# Minibinder replacements against 2-C-methyl-D-erythritol 2,4-cyclodiphosphate synthase

The target was 2-C-methyl-D-erythritol 2,4-cyclodiphosphate synthase.

Target sequence: MRVGIGYDVHKLVENRKLILGGVEIQYSKGLLGHSDADVLVHAIIDSILGAAGLGDIGKLFPDSDNKYKGISSLKLLKEVNALIKDKGYKIGNIDSTIIAQKPKISPYIEDIKKSLCNVLDIDLGSINIKATTEEGLGFTGRGEGISSQSICLLI

Starting binder: QSEKERRLRRQAREKVEEAKRKGQKNPVSEEDLYLFFKFVKRILGDELSNNEIFDRAYDYLYDYQ

The two are predicted to dock like this:
Amino acid sequence: MRVGIGYDVHKLVENRKLILGGVEIQYSKGLLGHSDADVLVHAIIDSILGAAGLGDIGKLFPDSDNKYKGISSLKLLKEVNALIKDKGYKIGNIDSTIIAQKPKISPYIEDIKKSLCNVLDIDLGSINIKATTEEGLGFTGRGEGISSQSICLLI
Amino acid sequence: QSEKERRLRRQAREKVEEAKRKGQKNPVSEEDLYLFFKFVKRILGDELSNNEIFDRAYDYLYDYQ
């Protein structure tokens, strides 16, 4: 059994869609990045790669290279899942936290879980998605960005 | 797809053997390079040549072993 962690953060800006776990969240702002900036999916990807000992996604697809612009985060997750399966691993479980002062994430959590399980081909009981504020503290508490943490068990 | 797979595995082997000839210690395994090539190809196959993908996959795996 192997354990990996992932962390990602993106700035909130006007006039972008907010996508978390492949689900659009209704809000006036979205996350800034070269991709769809899905901070939850990126944290999950890095937790899977970390558990497999395969580094982190940012080093493989650096933001400085325009060749990666527009890559769907769910597409990337699907290919990471295929890679770890080819190496003989199976996902045991995933536990993730979204850190956001606004908007409220709880109404979307079930859809987020379904979206991720469909891409990963795992049971809903194998993934847990949580949301919390930062209590008004720091950049996440001031609404400047959203971060996510994830842990993955590979068996 | 069997013929394409055999060709790509030969290319992975040749890349690893070239690194050995240049004196690189602890070269990336042929199997890991092949699997990682497929992974990068599915993501960037329209943007990079196969040689570019092999080079990127090799350098990445070498840095993380």
């Amino acid at each position: 059994m192997r354990v990996g962690i992932g962390y990602d953060v993106h700035k909130l800006v006007e006039n972008r869609k907010l996508i978390l776990g492949g689900v659009e969240i209704q809000y006036s702002k979205g996350l800034l990045g070269h991709s769809d900036a899905d901070v939850l999916v990126h944290a999950i990807i890095d937790s899977i790669l970390g558990a497999a000992g395969l580094g982190d996604i940012g080093k493989l697809f650096p933001d400085s290279d325009n060749k990666y612009k527009g890559i769907s985060s769910l597409k990337l997750l699907k290919e990471v899942n295929a890679l770890i399966k080819d190496k003989g691993y199976k996902i045991g479980n995933i536990d993730s936290t979204i850190i956001a002062q606004k908007p409220k994430i709880s109404p979307y959590i079930e859809d987020i879980k379904k979206s991720l399980c469909n891409v990963l081909d795992i049971d809903l009981g194998s993934i847990n998605i949580k949301a919390t504020t930062e209590e008004g503290l720091g950049f996440t508490g001031r609404g400047e960005g959203i971060s996510s943490q994830s842990i993955c068990l590979l068996i | 797809q069997s013929e394409k797979e055999r060709r790509l595995r030969r290319q992975a082997r040749e890349k690893v053997e070239e690194a050995k000839r240049k004196g690189q210690k602890n070269p990336v395994s042929e199997e890991d390079l092949y699997l990682f090539f497929k992974f990068v190809k599915r993501i960037l196959g329209d943007e990079l040549s196969n040689n570019e993908i092999f080079d990127r996959a090799y350098d990445y795996l070498y840095d993380y072993q």

All structures and outcomes here were computed predictions, untested by experiment.

## p.Leu48Ile + p.Tyr60Thr

With these replacements, the modelled interface deteriorated relative to the starting binder, which remained the reference. On binder helix 3, Tyr60 had hydrogen-bonded to the backbone of target Leu54 and Asp56 and lain against Leu54, Lys59 and Leu60. The much shorter threonine kept only the Leu60 contact, while Ile48, in a binder loop, largely withdrew from target Lys67. Either loss could have mattered.

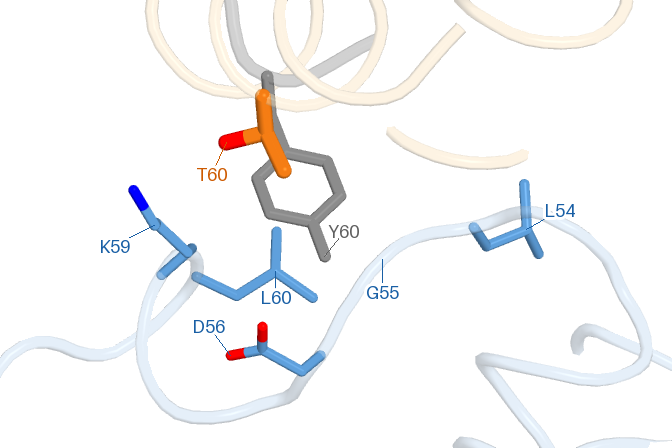
p.Tyr60Thr near target Leu54, Asp56, Lys59 and Leu60, with the old side chain gray, the new one orange and target residues blue. In every panel, a dashed line is a polar contact in that particular model; the description keeps to bonds found in a majority of the models.

## p.Leu35Asn + p.Leu61Phe

The modelled interface deteriorated sharply, and the pair was dropped. Leu35, on binder helix 2, had rested against target Asp86 and Lys87, whereas binder Leu61 had only grazed target Leu54. Polar asparagine may have packed poorly, or phenylalanine may have been too bulky, but the binder could not be placed reliably enough to tell.

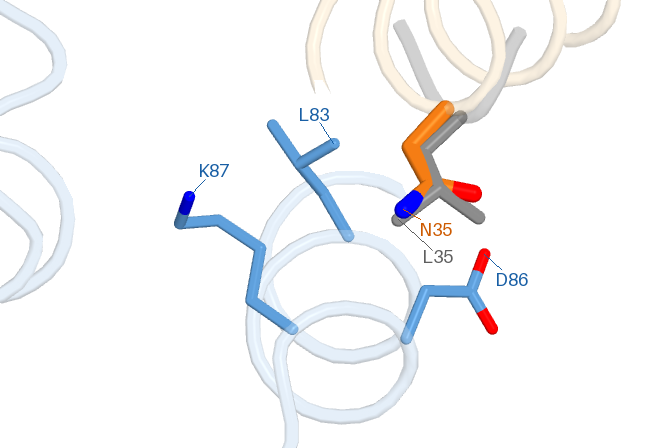
p.Leu35Asn with target Leu83, Asp86 and Lys87.

## p.Arg56Val

This replacement left the modelled interface about the same and was not kept. On binder helix 3, Arg56 had formed a salt bridge with target Asp65 and a hydrogen bond to Tyr68. Valine merely brushed target Leu60 and Tyr68, while binder Phe39 gained contact with target Leu76. Arginine's polar contacts thus seemed dispensable, or their loss was offset.

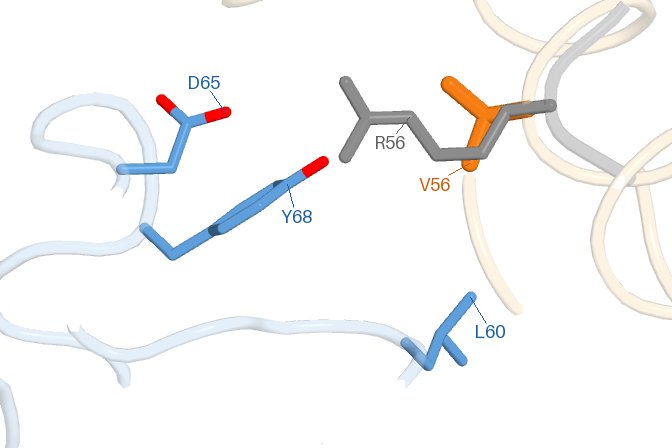
p.Arg56Val with target Leu60, Asp65 and Tyr68.

## p.Arg56Lys

Lysine at the same position improved the modelled interface, and this design became the reference. It gave up the salt bridge but still hydrogen-bonded to target Tyr68, added a hydrogen bond to the Leu60 backbone, and packed against both residues. This closer fit probably explained the gain, although binder Phe39 lost its packing with target Phe61.

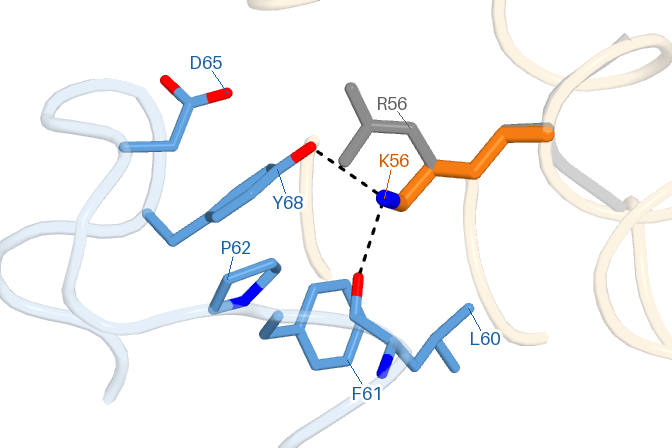
p.Arg56Lys with target Leu60, Phe61, Asp65 and Tyr68.

## p.Leu48Met

The modelled interface held steady with methionine, so the reference stood. Like leucine, it lay against target Lys67, suggesting that either nonpolar side chain suited the lysine's hydrocarbon stem.

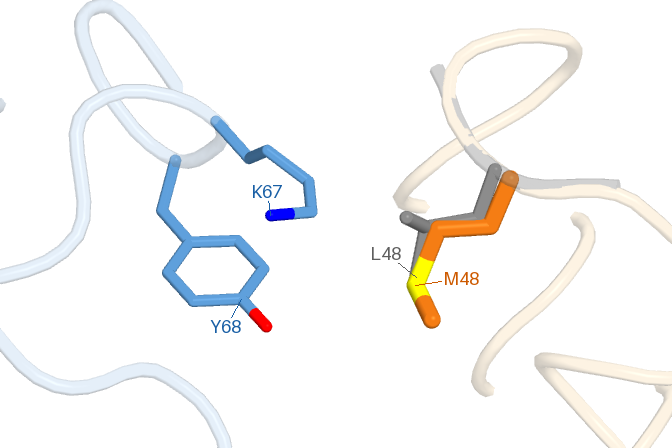
p.Leu48Met with target Lys67 and Tyr68.

## p.Glu3Ala

Alanine made no appreciable difference to the modelled interface and was not adopted. Neither residue at this position on binder helix 1 made lasting contact with the target.

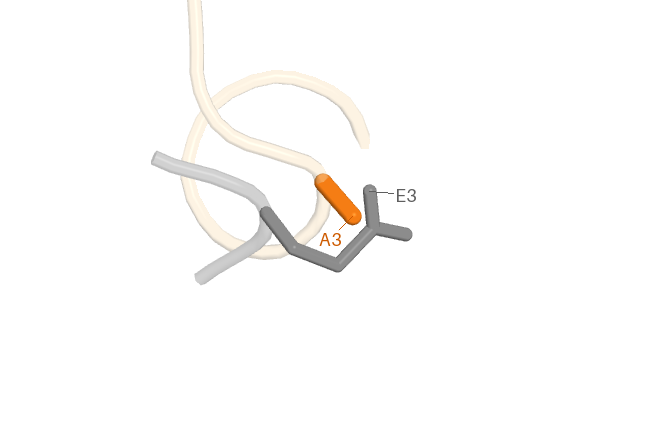
p.Glu3Ala, with no target residue near enough to draw.

## p.Leu8Met + p.Val40Leu + p.Leu48Met

Together these replacements improved the modelled interface, and all were carried forward. On binder helix 2, Val40 had contacted target Leu60, and the longer leucine also reached Phe61. Binder Met48 stayed against target Lys67, position 8 remained out of contact, and binder Tyr64 lost its hydrogen bond to target Asp56. Since Met48 alone had changed little, fuller hydrophobic packing by Leu40 was a plausible cause, though no design isolated it.

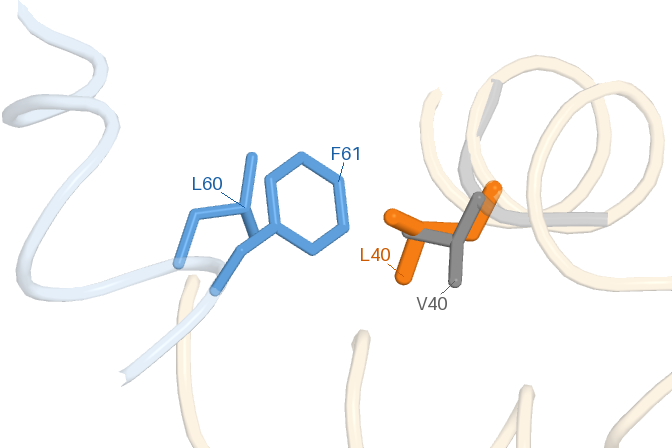
p.Val40Leu with target Leu60 and Phe61.

## p.Arg42His + p.Leu44Ser + p.Lys56Val

A large deterioration of the modelled interface followed, and the design was set aside. In the reference, binder Arg42 had formed a salt bridge with target Glu79 and a backbone hydrogen bond with Lys75. Binder Leu44 had covered target Phe61 and Tyr68, and binder Lys56 had bonded to target Leu60 and Tyr68. Shorter side chains may have sacrificed both polar and hydrophobic contacts, but the new binding geometry was too uncertain to show this.

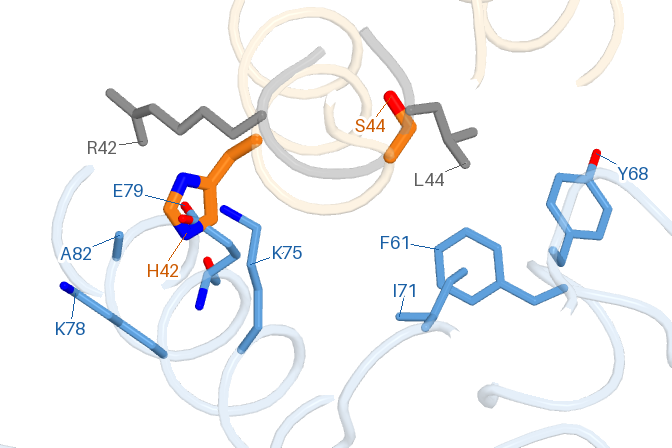
p.Arg42His + p.Leu44Ser laid onto the reference pose, with target Phe61, Tyr68, Lys75 and Glu79.

## p.Glu31Arg

The modelled interface was essentially unchanged by this charge reversal, which was not retained. Glu31, on binder helix 2, had lacked a stable partner on the target. Arginine reached the backbone of target Asp86, but that hydrogen bond brought no evident benefit.

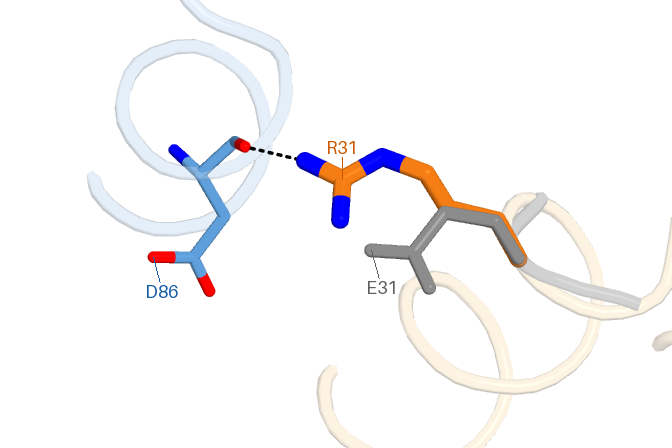
p.Glu31Arg with target Asp86.

## p.Phe36Met + p.Lys56Tyr + p.Tyr64Asn

This combination neither improved nor worsened the modelled interface appreciably, and the reference stayed. Binder Phe36 had packed against target Leu60 and Leu83, and binder Tyr64 against target Gly55 and Lys59; their successors made only glancing contacts. Binder Tyr56 preserved the hydrogen bonds to target Tyr68 and the Leu60 backbone. Elsewhere, binder Phe39 regained target Phe61 as binder Leu40 lost target Leu60. Opposing effects may have cancelled out.

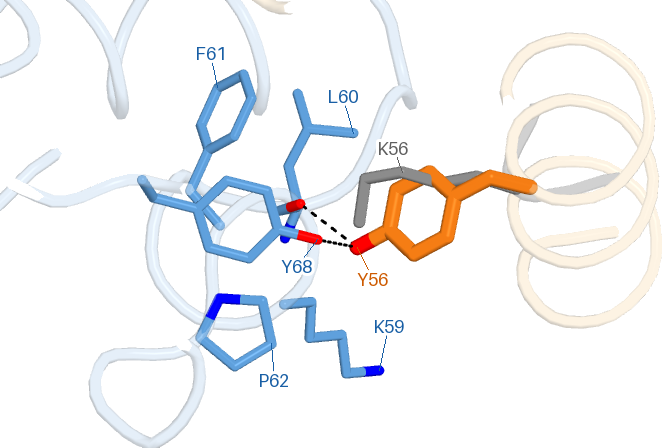
p.Lys56Tyr with target Leu60, Phe61 and Tyr68.

## p.Arg42Ala + p.Glu47Arg + p.Leu61Ala

Here the modelled interface deteriorated severely, and nothing was kept. No dependable arrangement of the complex emerged. Alanine could not reproduce the salt bridge from binder Arg42 to target Glu79, and binder Arg47 may have been repelled by target Lys67, which glutamate had skimmed. Binder Leu61 had scarcely met target Leu54 but might have supported the binder's fold.

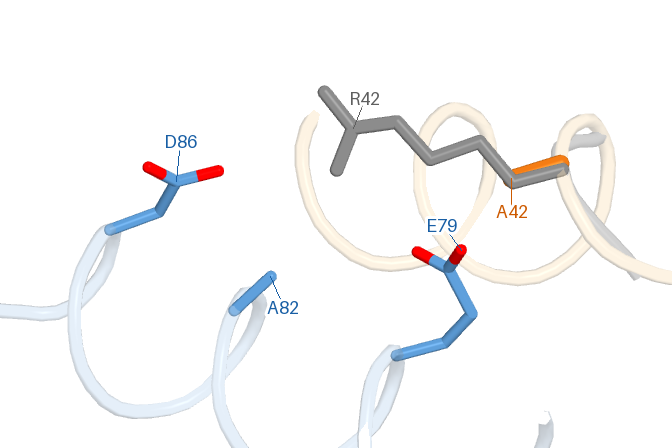
p.Arg42Ala laid onto the reference pose, with target Glu79, Ala82 and Asp86.

## p.Asp46Glu

Lengthening this acidic side chain left the modelled interface much as it was, and the reference kept aspartate. Although the position lay on binder helix 2, neither residue engaged the target consistently.

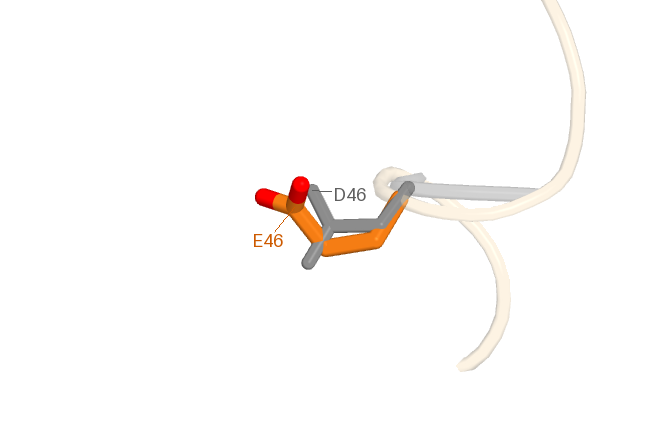
p.Asp46Glu, with no target residue near enough to draw.

## p.Phe54Val + p.Tyr64Asn

The modelled interface improved with this pair on binder helix 3, making it the reference. Position 54 had no persistent target contact before or after. Binder Asn64 exchanged tyrosine's packing against target Gly55 and Lys59 for faint contacts with those residues, Gly53 and Leu54. The contacts did not explain the gain, and neither replacement was tested alone.

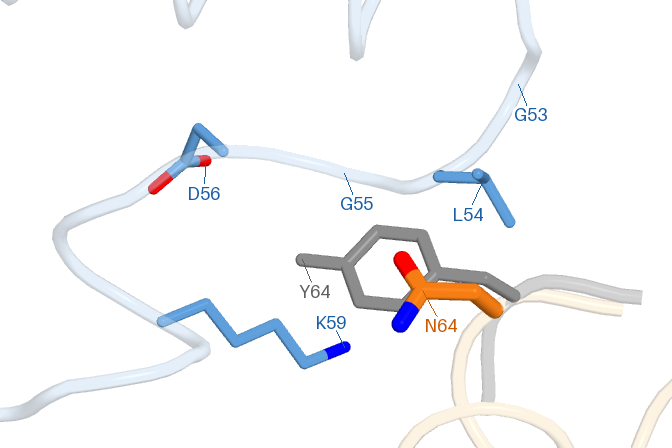
p.Tyr64Asn with target Gly53, Leu54, Gly55 and Lys59.

## p.Glu31Arg + p.Leu33Ala + p.Asp63Glu

No clear change in the modelled interface resulted, so the reference remained. Binder Arg31 again bonded to the backbone of target Asp86, position 33 stayed out of contact, and either acid at position 63 only grazed target Lys59. Binder Phe36 gained packing with target Leu54, while binder Arg42 lost its backbone hydrogen bond with target Lys75.

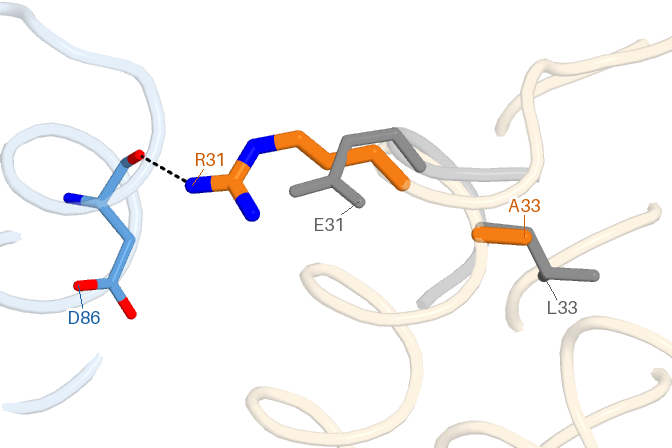
p.Glu31Arg + p.Leu33Ala with target Asp86.

## p.Lys22Glu + p.Glu47Lys + p.Ile53Leu

The modelled interface stayed level with the reference, and these replacements were not carried forward. Where binder Glu47 had lightly touched target Lys67, lysine hydrogen-bonded to the backbone of target Lys67 and Lys69. Binder positions 22 and 53 had no regular target contacts either way. The added bonds may have offered little over bonds to water.

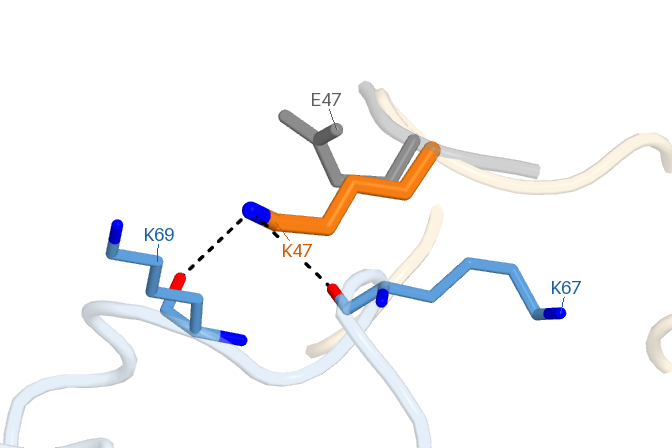
p.Glu47Lys with target Lys67 and Lys69.

## p.Phe39Tyr + p.Leu40Arg + p.Glu47Ala

With these replacements the modelled interface deteriorated greatly, and they were discarded. Binder Phe39 had nestled among target Leu60, Leu76, Glu79, Val80 and Leu83, with binder Leu40 against target Leu60 and Phe61. Burying a hydroxyl and a charge in this largely nonpolar patch was probably costly, whereas binder Glu47 had little contact to lose. The binder's placement was uncertain, and the effects could not be separated.

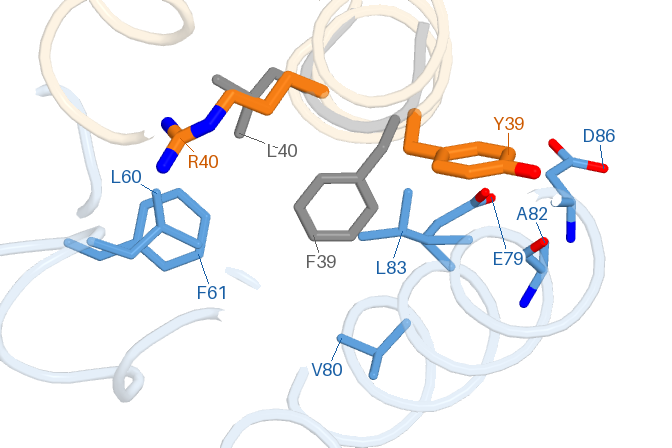
p.Phe39Tyr + p.Leu40Arg laid onto the reference pose, with target Leu60, Phe61, Val80 and Leu83.

## p.Leu8Met + p.Val40Leu + p.Leu48Met + p.Phe54Val + p.Arg56Lys + p.Tyr64Asn

The best design carried these accumulated replacements. Its modelled interface was greatly improved over the start and was predicted with confidence.

Final binder: QSEKERRMRRQAREKVEEAKRKGQKNPVSEEDLYLFFKFLKRILGDEMSNNEIVDKAYDYLYDNQ

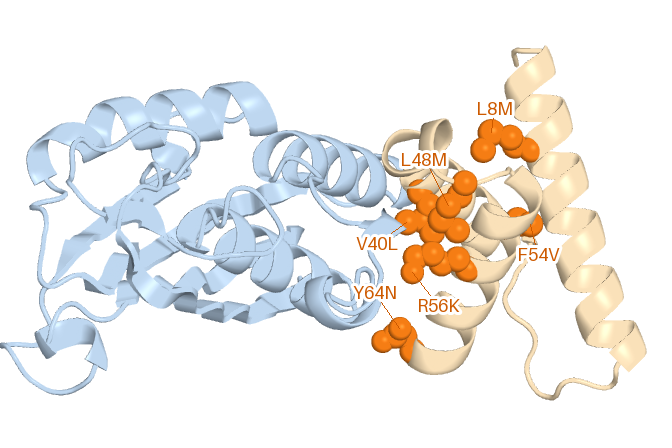
The final complex, with the target pale blue, the binder pale orange and side chains differing from the start as orange spheres.

Overall, the predictions favored a hydrophobic face on binder helix 2, where Phe36, Phe39, Leu40, Ile43 and Leu44 covered target Leu60, Phe61, Tyr68, Ile71, Leu76, Val80 and Leu83. Complementary charges bordered it, with binder Asp32, Lys38 and Arg42 pairing with target Lys87, Asp86 and Glu79, respectively. Nonpolar side chains also suited the edges: binder Leu35 against target Asp86 and Lys87, and leucine or methionine at binder position 48 against target Lys67.

On helix 3, the predictions favored side chains that combined packing with hydrogen bonds to the target backbone, namely binder Lys56 to target Leu60, and binder Tyr60 to target Leu54 and Asp56. Binder position 64 did not need an aromatic ring, and extra hydrogen bonds from positions 31 and 47 brought no clear predicted gain.

The changes to avoid, all inferred from combined replacements, were added polarity at binder positions 35, 39, 40 and 44, shortening of Arg42 or Tyr60, and possibly replacement of Leu61.